# Side-chain replacements in a nanobody designed against a bacterial cupin

The target is a cupin from Pseudomonadota, or possibly one domain of it: MDNISYKVLLRTDRSWDGECYDPYPSGPPELSLLRYEIPPRAVVPWHRHFAPCVGMVVSGTLHVESRSGLWRVLEAGDALPEMVETAYRGIAGDEPVVVLVFHAGVKGMPTTIFDSP

The starting binder is a nanobody (VHH) of 123 residues: EVQLLESGGGEVQPGGSLRLSCAASGFTFSDSNMSWYRQAPGKQREWVSTISDEGYTNYAESVKGRFTISRDNAKNTLYLQMSSLRAEDTAVYYCATENENVNITTIGAGYYWGQGTLVTVKP

Predicted complex (target, then binder):
Amino acid sequence: MDNISYKVLLRTDRSWDGECYDPYPSGPPELSLLRYEIPPRAVVPWHRHFAPCVGMVVSGTLHVESRSGLWRVLEAGDALPEMVETAYRGIAGDEPVVVLVFHAGVKGMPTTIFDSP
Amino acid sequence: EVQLLESGGGEVQPGGSLRLSCAASGFTFSDSNMSWYRQAPGKQREWVSTISDEGYTNYAESVKGRFTISRDNAKNTLYLQMSSLRAEDTAVYYCATENENVNITTIGAGYYWGQGTLVTVKP
Repeated sequence: MDNISYKVLLRTDRSWDGECYDPYPSGPPELSLLRYEIPPRAVVPWHRHFAPCVGMVVSGTLHVESRSGLWRVLEAGDALPEMVETAYRGIAGDEPVVVLVFHAGVKGMPTTIFDSP
Repeated sequence: EVQLLESGGGEVQPGGSLRLSCAASGFTFSDSNMSWYRQAPGKQREWVSTISDEGYTNYAESVKGRFTISRDNAKNTLYLQMSSLRAEDTAVYYCATENENVNITTIGAGYYWGQGTLVTVKP
């Protein structure tokens, strides 16, 4: 009989840029899970999240950067503690990227806004 | 098709009040979360307030206590009552509702948007 096991992919109190998260927002919960499908070399525009959220790269390579010049490269299987209220952008590598993003949101609050084109 | 038509913008003195309206059509308004956003010249589009289909509301910290979002599901209309207006509230105000299954490399990044209504708070 095969063993059931798990691996911790992420456990943190701070976003990938090193800033501590604020306490979770109060109010009726509204959880969401989004699947992003990003074409090769496409740019995910500058955007801001409004609630604590976690991303995970399912496939491909994703480069993320902040306006202050911090950056990370994410491969398939990597988890990302997302920045909250601070803008960052993503750039896909030469292959398509699939990212799942979980938001621990609140009814009556947005999850994400992208900058205008 | 989804249509959102804002109205009620204009010029106002500091400390004044305005009420914005957004007439909605082309979707089931009563089942949708509705939002107000604003964009000042040279600035990013900024979230102002959201009201859920169930009536839960939230506000950006910069407007909390001064702005009130409301909806009238019988008239398919979203409202923003603005009071104690300040110069920094000058912006084009947009009505928005979330769009499912969007291509985020395109216009509006996950939302249907209205055309906007200009609010100018004189210095």

The site centres on a target loop containing Lys107, Gly108, Met109 and Pro110, and on the following strand, which carries Ile113 and Phe114. The binder's second complementarity-determining region (CDR2) meets the loop, its framework rests against target Phe50, Met109, Pro110 and Ile113, and CDR3 reaches target Tyr36, Val44, Phe114 and Pro117. Numbering is sequential along each chain and follows no antibody scheme.

All structures and binding effects here are model predictions, and experiments might show otherwise. Each variant is made from the running best, initially the starting design, and is compared with it.

## 1. Glu54Thr + Asn58Pro + Gly108Tyr

In CDR2, Glu54 forms a salt bridge with target Lys107, while Asn58 shares a backbone hydrogen bond with target Gly108 and lies against it and Met109. The binder's own Gly108, in CDR3, grazes target Pro117. With these replacements the modelled interface deteriorates sharply, and no reliable pose emerges. Losing the charge pair and constraining the backbone with proline may both contribute.

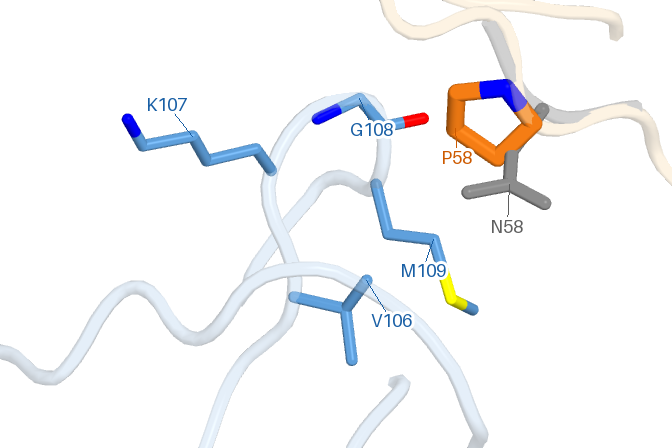
Asn58Pro overlaid on the earlier pose, with the old side chain gray, the new one orange and target Val106 to Met109 blue. Only one of the repeated predictions is pictured each time, with dashes for its possible hydrogen bonds; the text goes by what most predictions agree on, which may be fewer bonds.

## 2. Asn58Pro + Ile107Gln

Proline again replaces Asn58 beside target Gly108, and glutamine replaces CDR3 Ile107, which rests on target Pro117. The variant is less likely to bind, by the model, and cannot be placed with confidence. Proline lacks an amide hydrogen and restricts backbone angles, so it may disturb the pairing with the target loop.

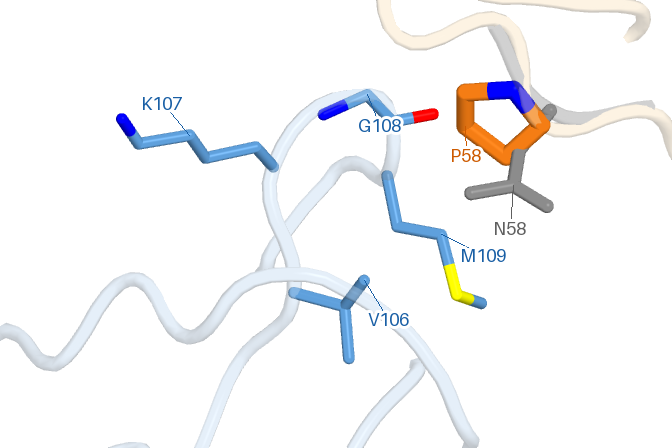
Asn58Pro superposed on the earlier pose, beside target Val106 to Met109.

## 3. Asn58Asp + Ile107Val

Binder Asn58 gains a negative charge next to target Gly108 and Met109, and binder Ile107, on target Pro117, is shortened. A large deterioration of the modelled interface follows, leaving the pose uncertain. Aspartate nearly matches asparagine in shape, so the cost may lie in partly burying a charge, although the valine could share responsibility.

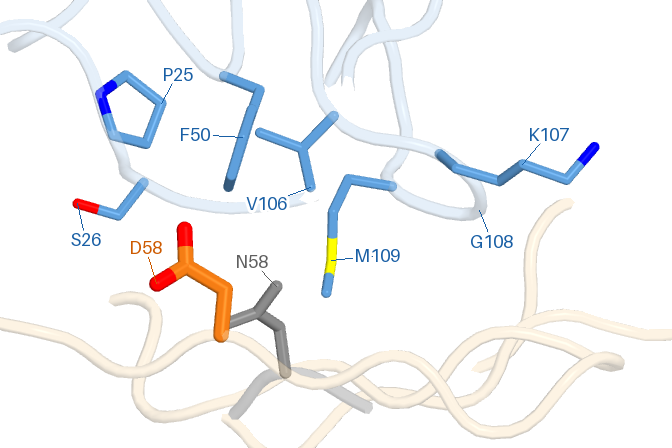
Asn58Asp among target residues including Phe50, Lys107, Gly108 and Met109.

## 4. Ser52Gln + Tyr56Gln

Two CDR2 residues become glutamine: Ser52, which brushes target Gly108, and Tyr56, which lies against target Pro28 and Lys107. By the model, binding is much less likely, and no dependable pose is found. An aromatic ring offers a broad face to proline and to the methylenes of lysine, which a flexible amide probably cannot reproduce.

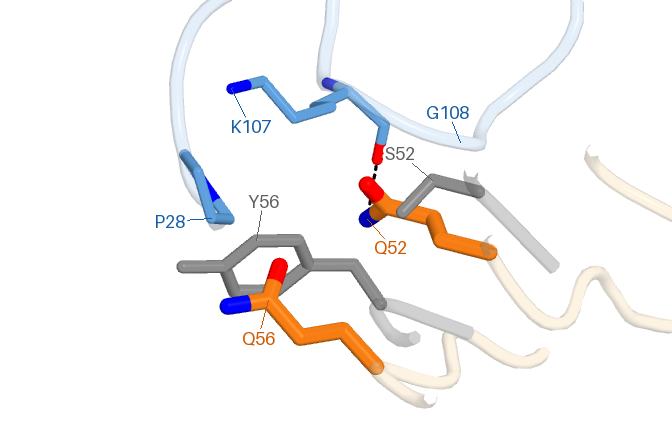
Ser52Gln + Tyr56Gln with target Pro28, Lys107 and Gly108.

## 5. Asn33Asp + Ile104Leu

CDR1 Asn33 lightly touches target Glu30, and CDR3 Ile104 sits against target Tyr36, Val44 and Phe114. Replacing them leaves the modelled interface about as good as before, and the starting design remains the running best. Asp33 now lies near the like-charged Glu30, and Leu104 keeps only Tyr36. Both changes look unfavorable, so the contacts do not explain the tolerance.

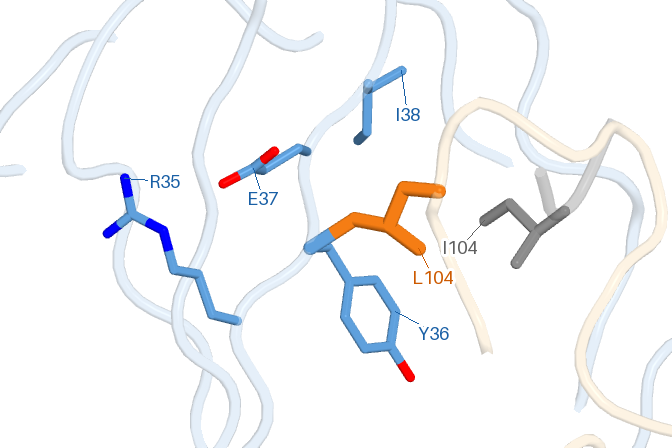
Ile104Leu near target Arg35 to Ile38, with the old binder overlaid on the new pose.

## 6. Ile107Gly + Ala109Gly

Two CDR3 side chains are removed, those of Ile107 on target Pro117 and Ala109 on target Phe114. The modelled interface improves, and this variant becomes the running best. Binder Gly107 has no persistent contact and Gly109 only skims Phe114, while binder Thr105 gains target Pro45 and binder Ile104 leaves target Val44. The backbone freedom of glycine may let CDR3 settle more comfortably, though neither replacement is tested alone.

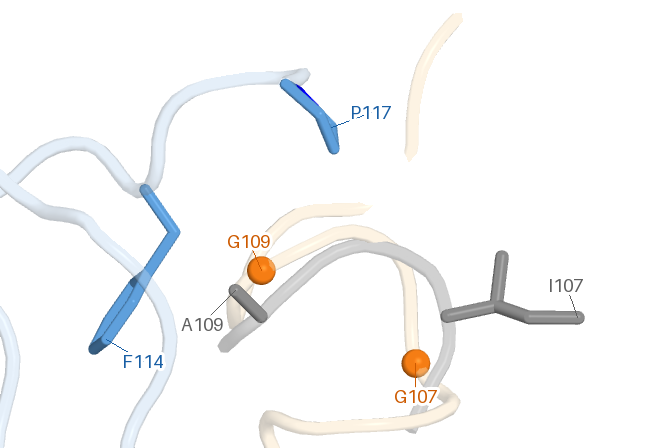
Ile107Gly + Ala109Gly with target Phe114 and Pro117.

## 7. Glu54Ser + Tyr56Ala

Small residues replace two CDR2 partners of target Lys107: the salt-bridging Glu54, and Tyr56, which also covers target Pro28. The variant is far less likely to bind, by the model, and has no trustworthy pose. A plausible reason is that the lysine loses its counter-charge and its nonpolar cover together.

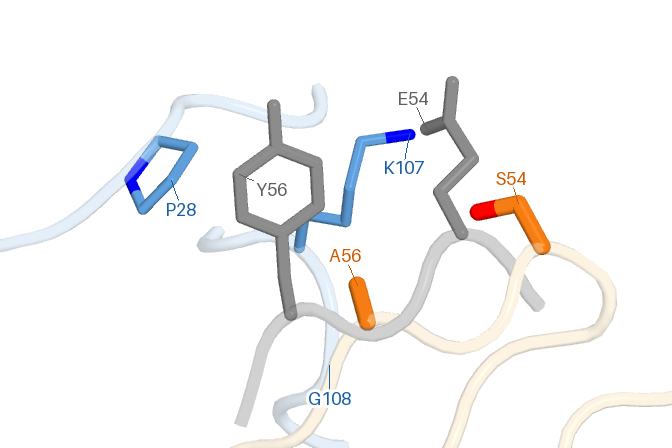
Glu54Ser + Tyr56Ala with target Pro28, Lys107 and Gly108.

## 8. Tyr56Asn + Asn58Val

Asparagine replaces the binder's ring on target Pro28 and Lys107, and valine replaces the backbone partner of target Gly108. The modelled interface deteriorates severely, and the binder's placement is unresolved. The smaller residue at 56 presumably gives up packing, while a β-branched residue at 58 may fit the target loop poorly.

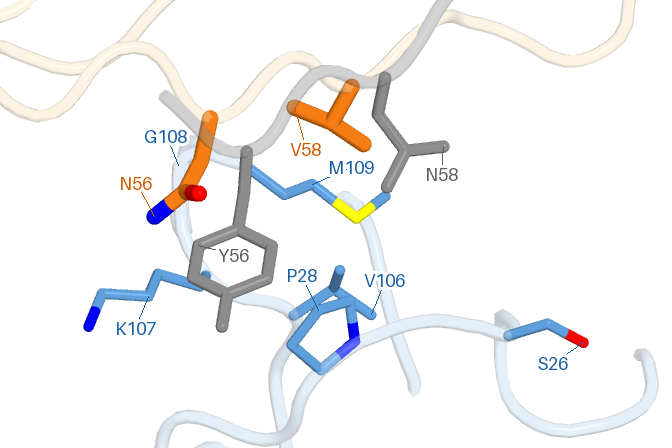
Tyr56Asn + Asn58Val beside target Ser26, Pro28 and Val106 to Met109.

## 9. Asn101Glu + Ile104Leu + Tyr111Gln

All three positions lie in CDR3. Asn101 has no regular partner, Ile104 now contacts target Tyr36, Pro45 and Phe114, and Tyr111 hydrogen-bonds to the backbone of target Thr112. By the model, this variant is more likely to bind, and all three replacements are carried forward.

Leu104 keeps the same hydrophobic partners, Glu101 stays unengaged, and Gln111 merely brushes Thr112. Elsewhere, binder Asn33 and Gln39 gain hydrogen bonds to target Glu30 and Ser116 respectively, and binder Thr105 leaves Pro45. The benefit may come from a resettling of the whole binder and cannot be assigned to one replacement.

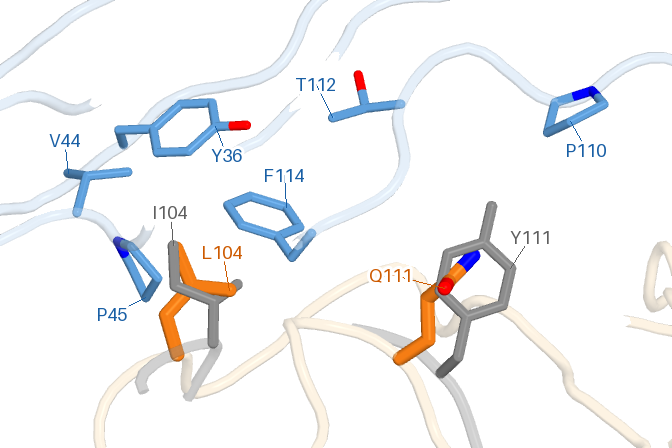
Ile104Leu + Tyr111Gln with target residues including Tyr36, Pro45, Thr112 and Phe114.

## 10. Asn33Phe + Tyr56Leu + Gly109Glu

In the running best, Asn33 hydrogen-bonds to target Glu30, Tyr56 covers target Pro28 and Lys107, and Gly109 skims target Phe114. The modelled interface deteriorates greatly. Phe33 finds no lasting partner, Leu56 scarcely reaches Lys107, and Glu109 grazes target Asp115 and Ser116. Binder Gln44 and Trp47 gain contacts, but the losses include the Glu54 salt bridge and the packing of binder Leu104 against target Tyr36, which suggests a shift to a poorer fit.

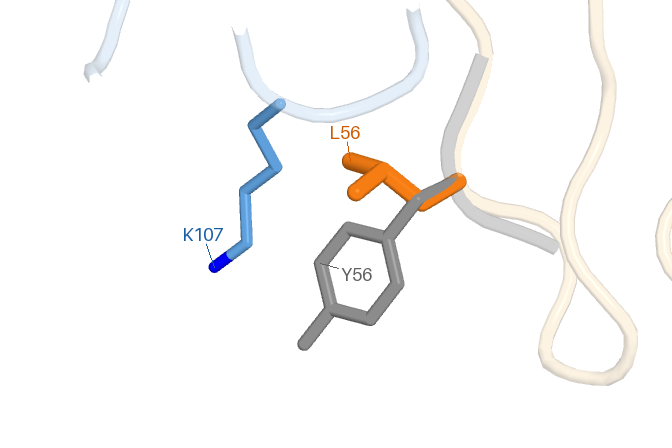
Tyr56Leu beside target Lys107, with the old binder overlaid on the new pose.

## 11. Asn33Arg + Tyr56Lys + Asn58Thr

Basic residues replace binder Asn33, at target Glu30, and Tyr56, at target Pro28 and Lys107. Threonine replaces Asn58, here hydrogen-bonded to the backbone of target Lys107 and Gly108. Binding becomes far less likely, by the model. Arg33 bonds to the backbone of target Gly108, but Lys56 disengages and Thr58 retains packing without the hydrogen bonds. Repulsion between Lys56 and target Lys107 may compound the loss of the ring.

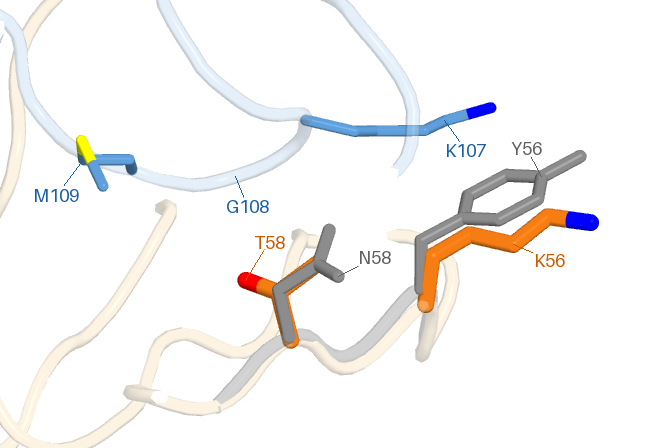
Tyr56Lys + Asn58Thr near target Lys107 to Met109, with the old binder superposed on the new pose.

## 12. Asn99Arg + Asn103Asp

Two CDR3 asparagines, neither in sustained contact with the target, take opposite charges. The modelled interface improves, making this the running best. The new residues also stay unengaged, while framework Trp47 gains packing against target Met109 and binder Gln39 loses its bond to target Ser116. An effect on CDR3 conformation is possible, but the contacts offer no clear explanation.

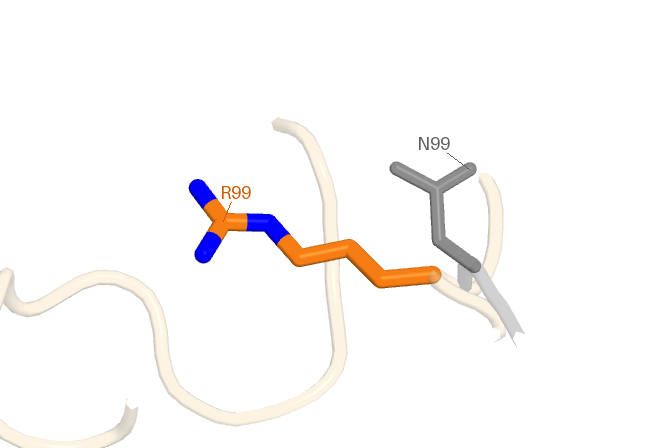
Asn99Arg, with no target residue near enough to be drawn.

## 13. Asn33Gln + Ser52Pro + Glu54Thr

Binder Asn33 now only grazes target Glu30, Ser52 brushes target Gly108, and Glu54 pairs with target Lys107. The variant is less likely to bind, by the model. None of the new residues holds a contact, and binder Asn58 loses its backbone bond, although binder Trp113 gains target Ile113. A loosened hold of CDR2 on the target loop is the likely cause.

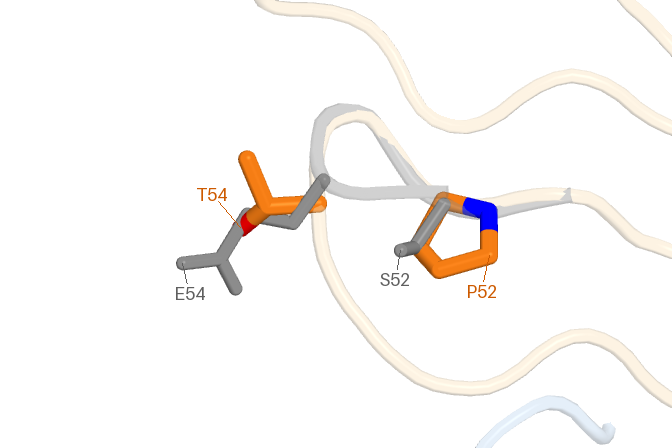
Ser52Pro + Glu54Thr, with the old binder overlaid on the new pose and no target residue within drawing range.

## 14. Asn33Leu + Tyr56Trp

Leucine replaces binder Asn33 near target Glu30, and a larger ring replaces Tyr56 on target Pro28 and Lys107. Here the modelled interface deteriorates. Trp56 keeps both partners, while Leu33 just reaches target Met109. The contacts leave the cause open: the indole may fit less well, or position 33 may prefer its small amide.

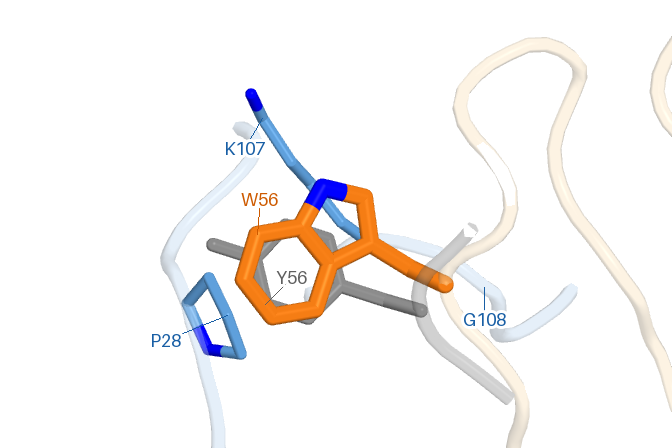
Tyr56Trp with target Pro28, Lys107 and Gly108.

## 15. Ser32Tyr + Asn33Asp

In CDR1, Ser32 has no stable target contact and Asn33 lies at the edge of target Glu30. By the model, replacing them makes binding less likely. Neither new residue engages the target. Binder Tyr37 and Glu98 gain target Phe50 and Pro110 respectively, but Asn58 loses both its bond and its packing with target Gly108, which probably matters more. Since Asn33Asp is tolerated in variant 5, the aspartate alone may not be responsible.

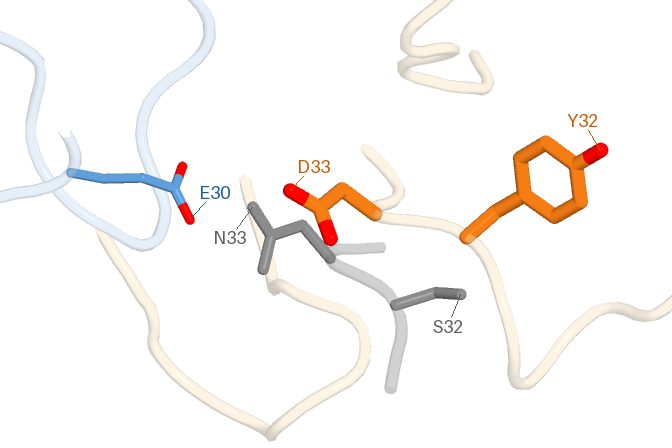
Ser32Tyr + Asn33Asp with target Glu30.

## 16. Ser52Thr + Tyr56Ile + Gly110Ala

Binder Ser52 and CDR3 Gly110 lightly touch target Gly108 and Phe114 respectively, and Tyr56 rests on target Pro28 and Lys107. The result is a deterioration of the modelled interface. Thr52 behaves like the serine, Ala110 packs against Phe114, and binder Gln111 and Trp113 gain contacts along the same strand. However, Ile56 hardly meets Lys107 and the Asn58 backbone bond disappears, suggesting that these gains on the strand cannot offset losses at the loop.

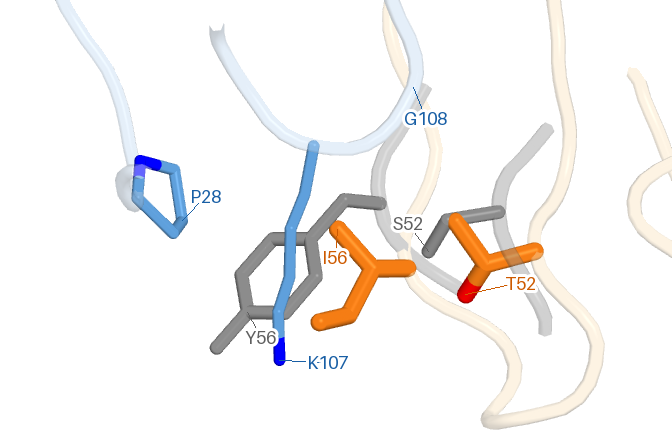
Ser52Thr + Tyr56Ile with target Pro28, Lys107 and Gly108.

## 17. Asn33Asp + Glu98Arg

Binder Asn33, near target Glu30, becomes acidic, and CDR3 Glu98, which grazes target Pro110 and Thr111, reverses its charge. The variant is much less likely to bind, by the model. Arg98 forms a salt bridge with Glu30, but Asp33 brings a like charge close to that residue, and binder Asn58 loses its bond and packing with target Gly108. The new ion pair may come at the expense of CDR2's position.

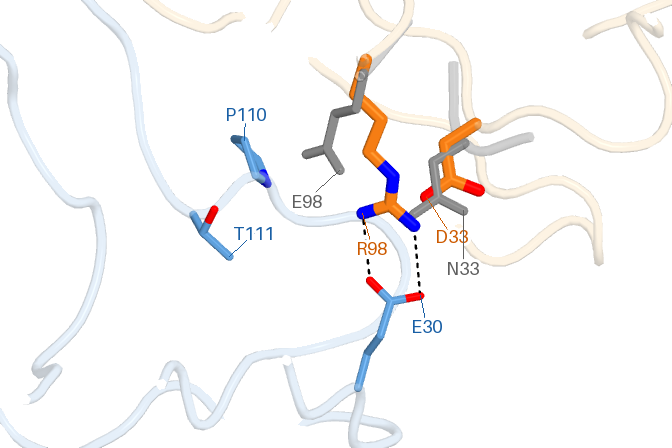
Asn33Asp + Glu98Arg with target Glu30, Pro110 and Thr111.

## The final design and what the predictions favor

The overall best is variant 12: EVQLLESGGGEVQPGGSLRLSCAASGFTFSDSNMSWYRQAPGKQREWVSTISDEGYTNYAESVKGRFTISRDNAKNTLYLQMSSLRAEDTAVYYCATEREEVDLTTGGGGQYWGQGTLVTVKP

It carries Asn99Arg + Asn101Glu + Asn103Asp + Ile104Leu + Ile107Gly + Ala109Gly + Tyr111Gln, all in CDR3. By the model it is far more likely to bind than the starting design, although confidence in its predicted interface is moderate.

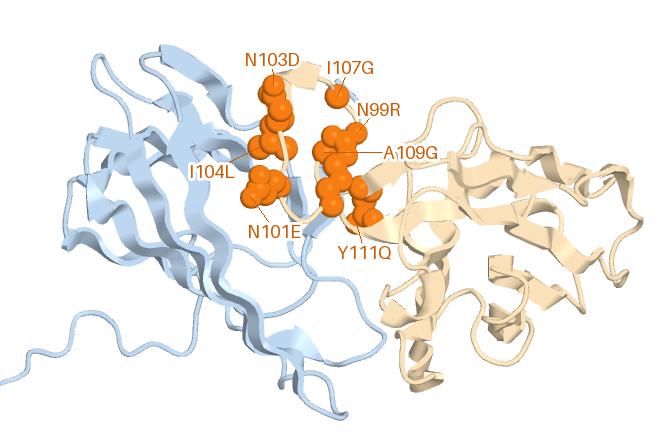
The final complex, with the target pale blue, the binder pale orange and the side chains that differ from the start as orange spheres.

The predictions favor a binder that holds the target loop through CDR2. This means glutamate at 54 to pair with target Lys107, tyrosine at 56 across target Pro28 and Lys107, and asparagine at 58 with its backbone bonded to target Gly108, against which binder Thr50 also rests. Every variant altering 54, 56 or 58 fares worse, although each includes other replacements.

The framework contacts, never themselves varied, complete this surface: Trp47 on target Phe50, Met109 and Pro110, Tyr37 on target Ile113, and hydrogen bonds from Gln44 and Arg45 to target Asp115 and Arg48. CDR3 supplies an aliphatic side chain at 104 for target Tyr36, Pro45 and Phe114. Elsewhere in CDR3, the favored combinations have glycines at 107 and 109 and charged residues at positions that do not engage the target.

The predictions disfavor variants that replace the tyrosine at 56, remove the charge at 54 or disturb the backbone pairing at 58, even when new contacts form elsewhere. No variant replacing binder Asn33 brings an improvement, so a small neutral amide remains the best-supported choice beside target Glu30.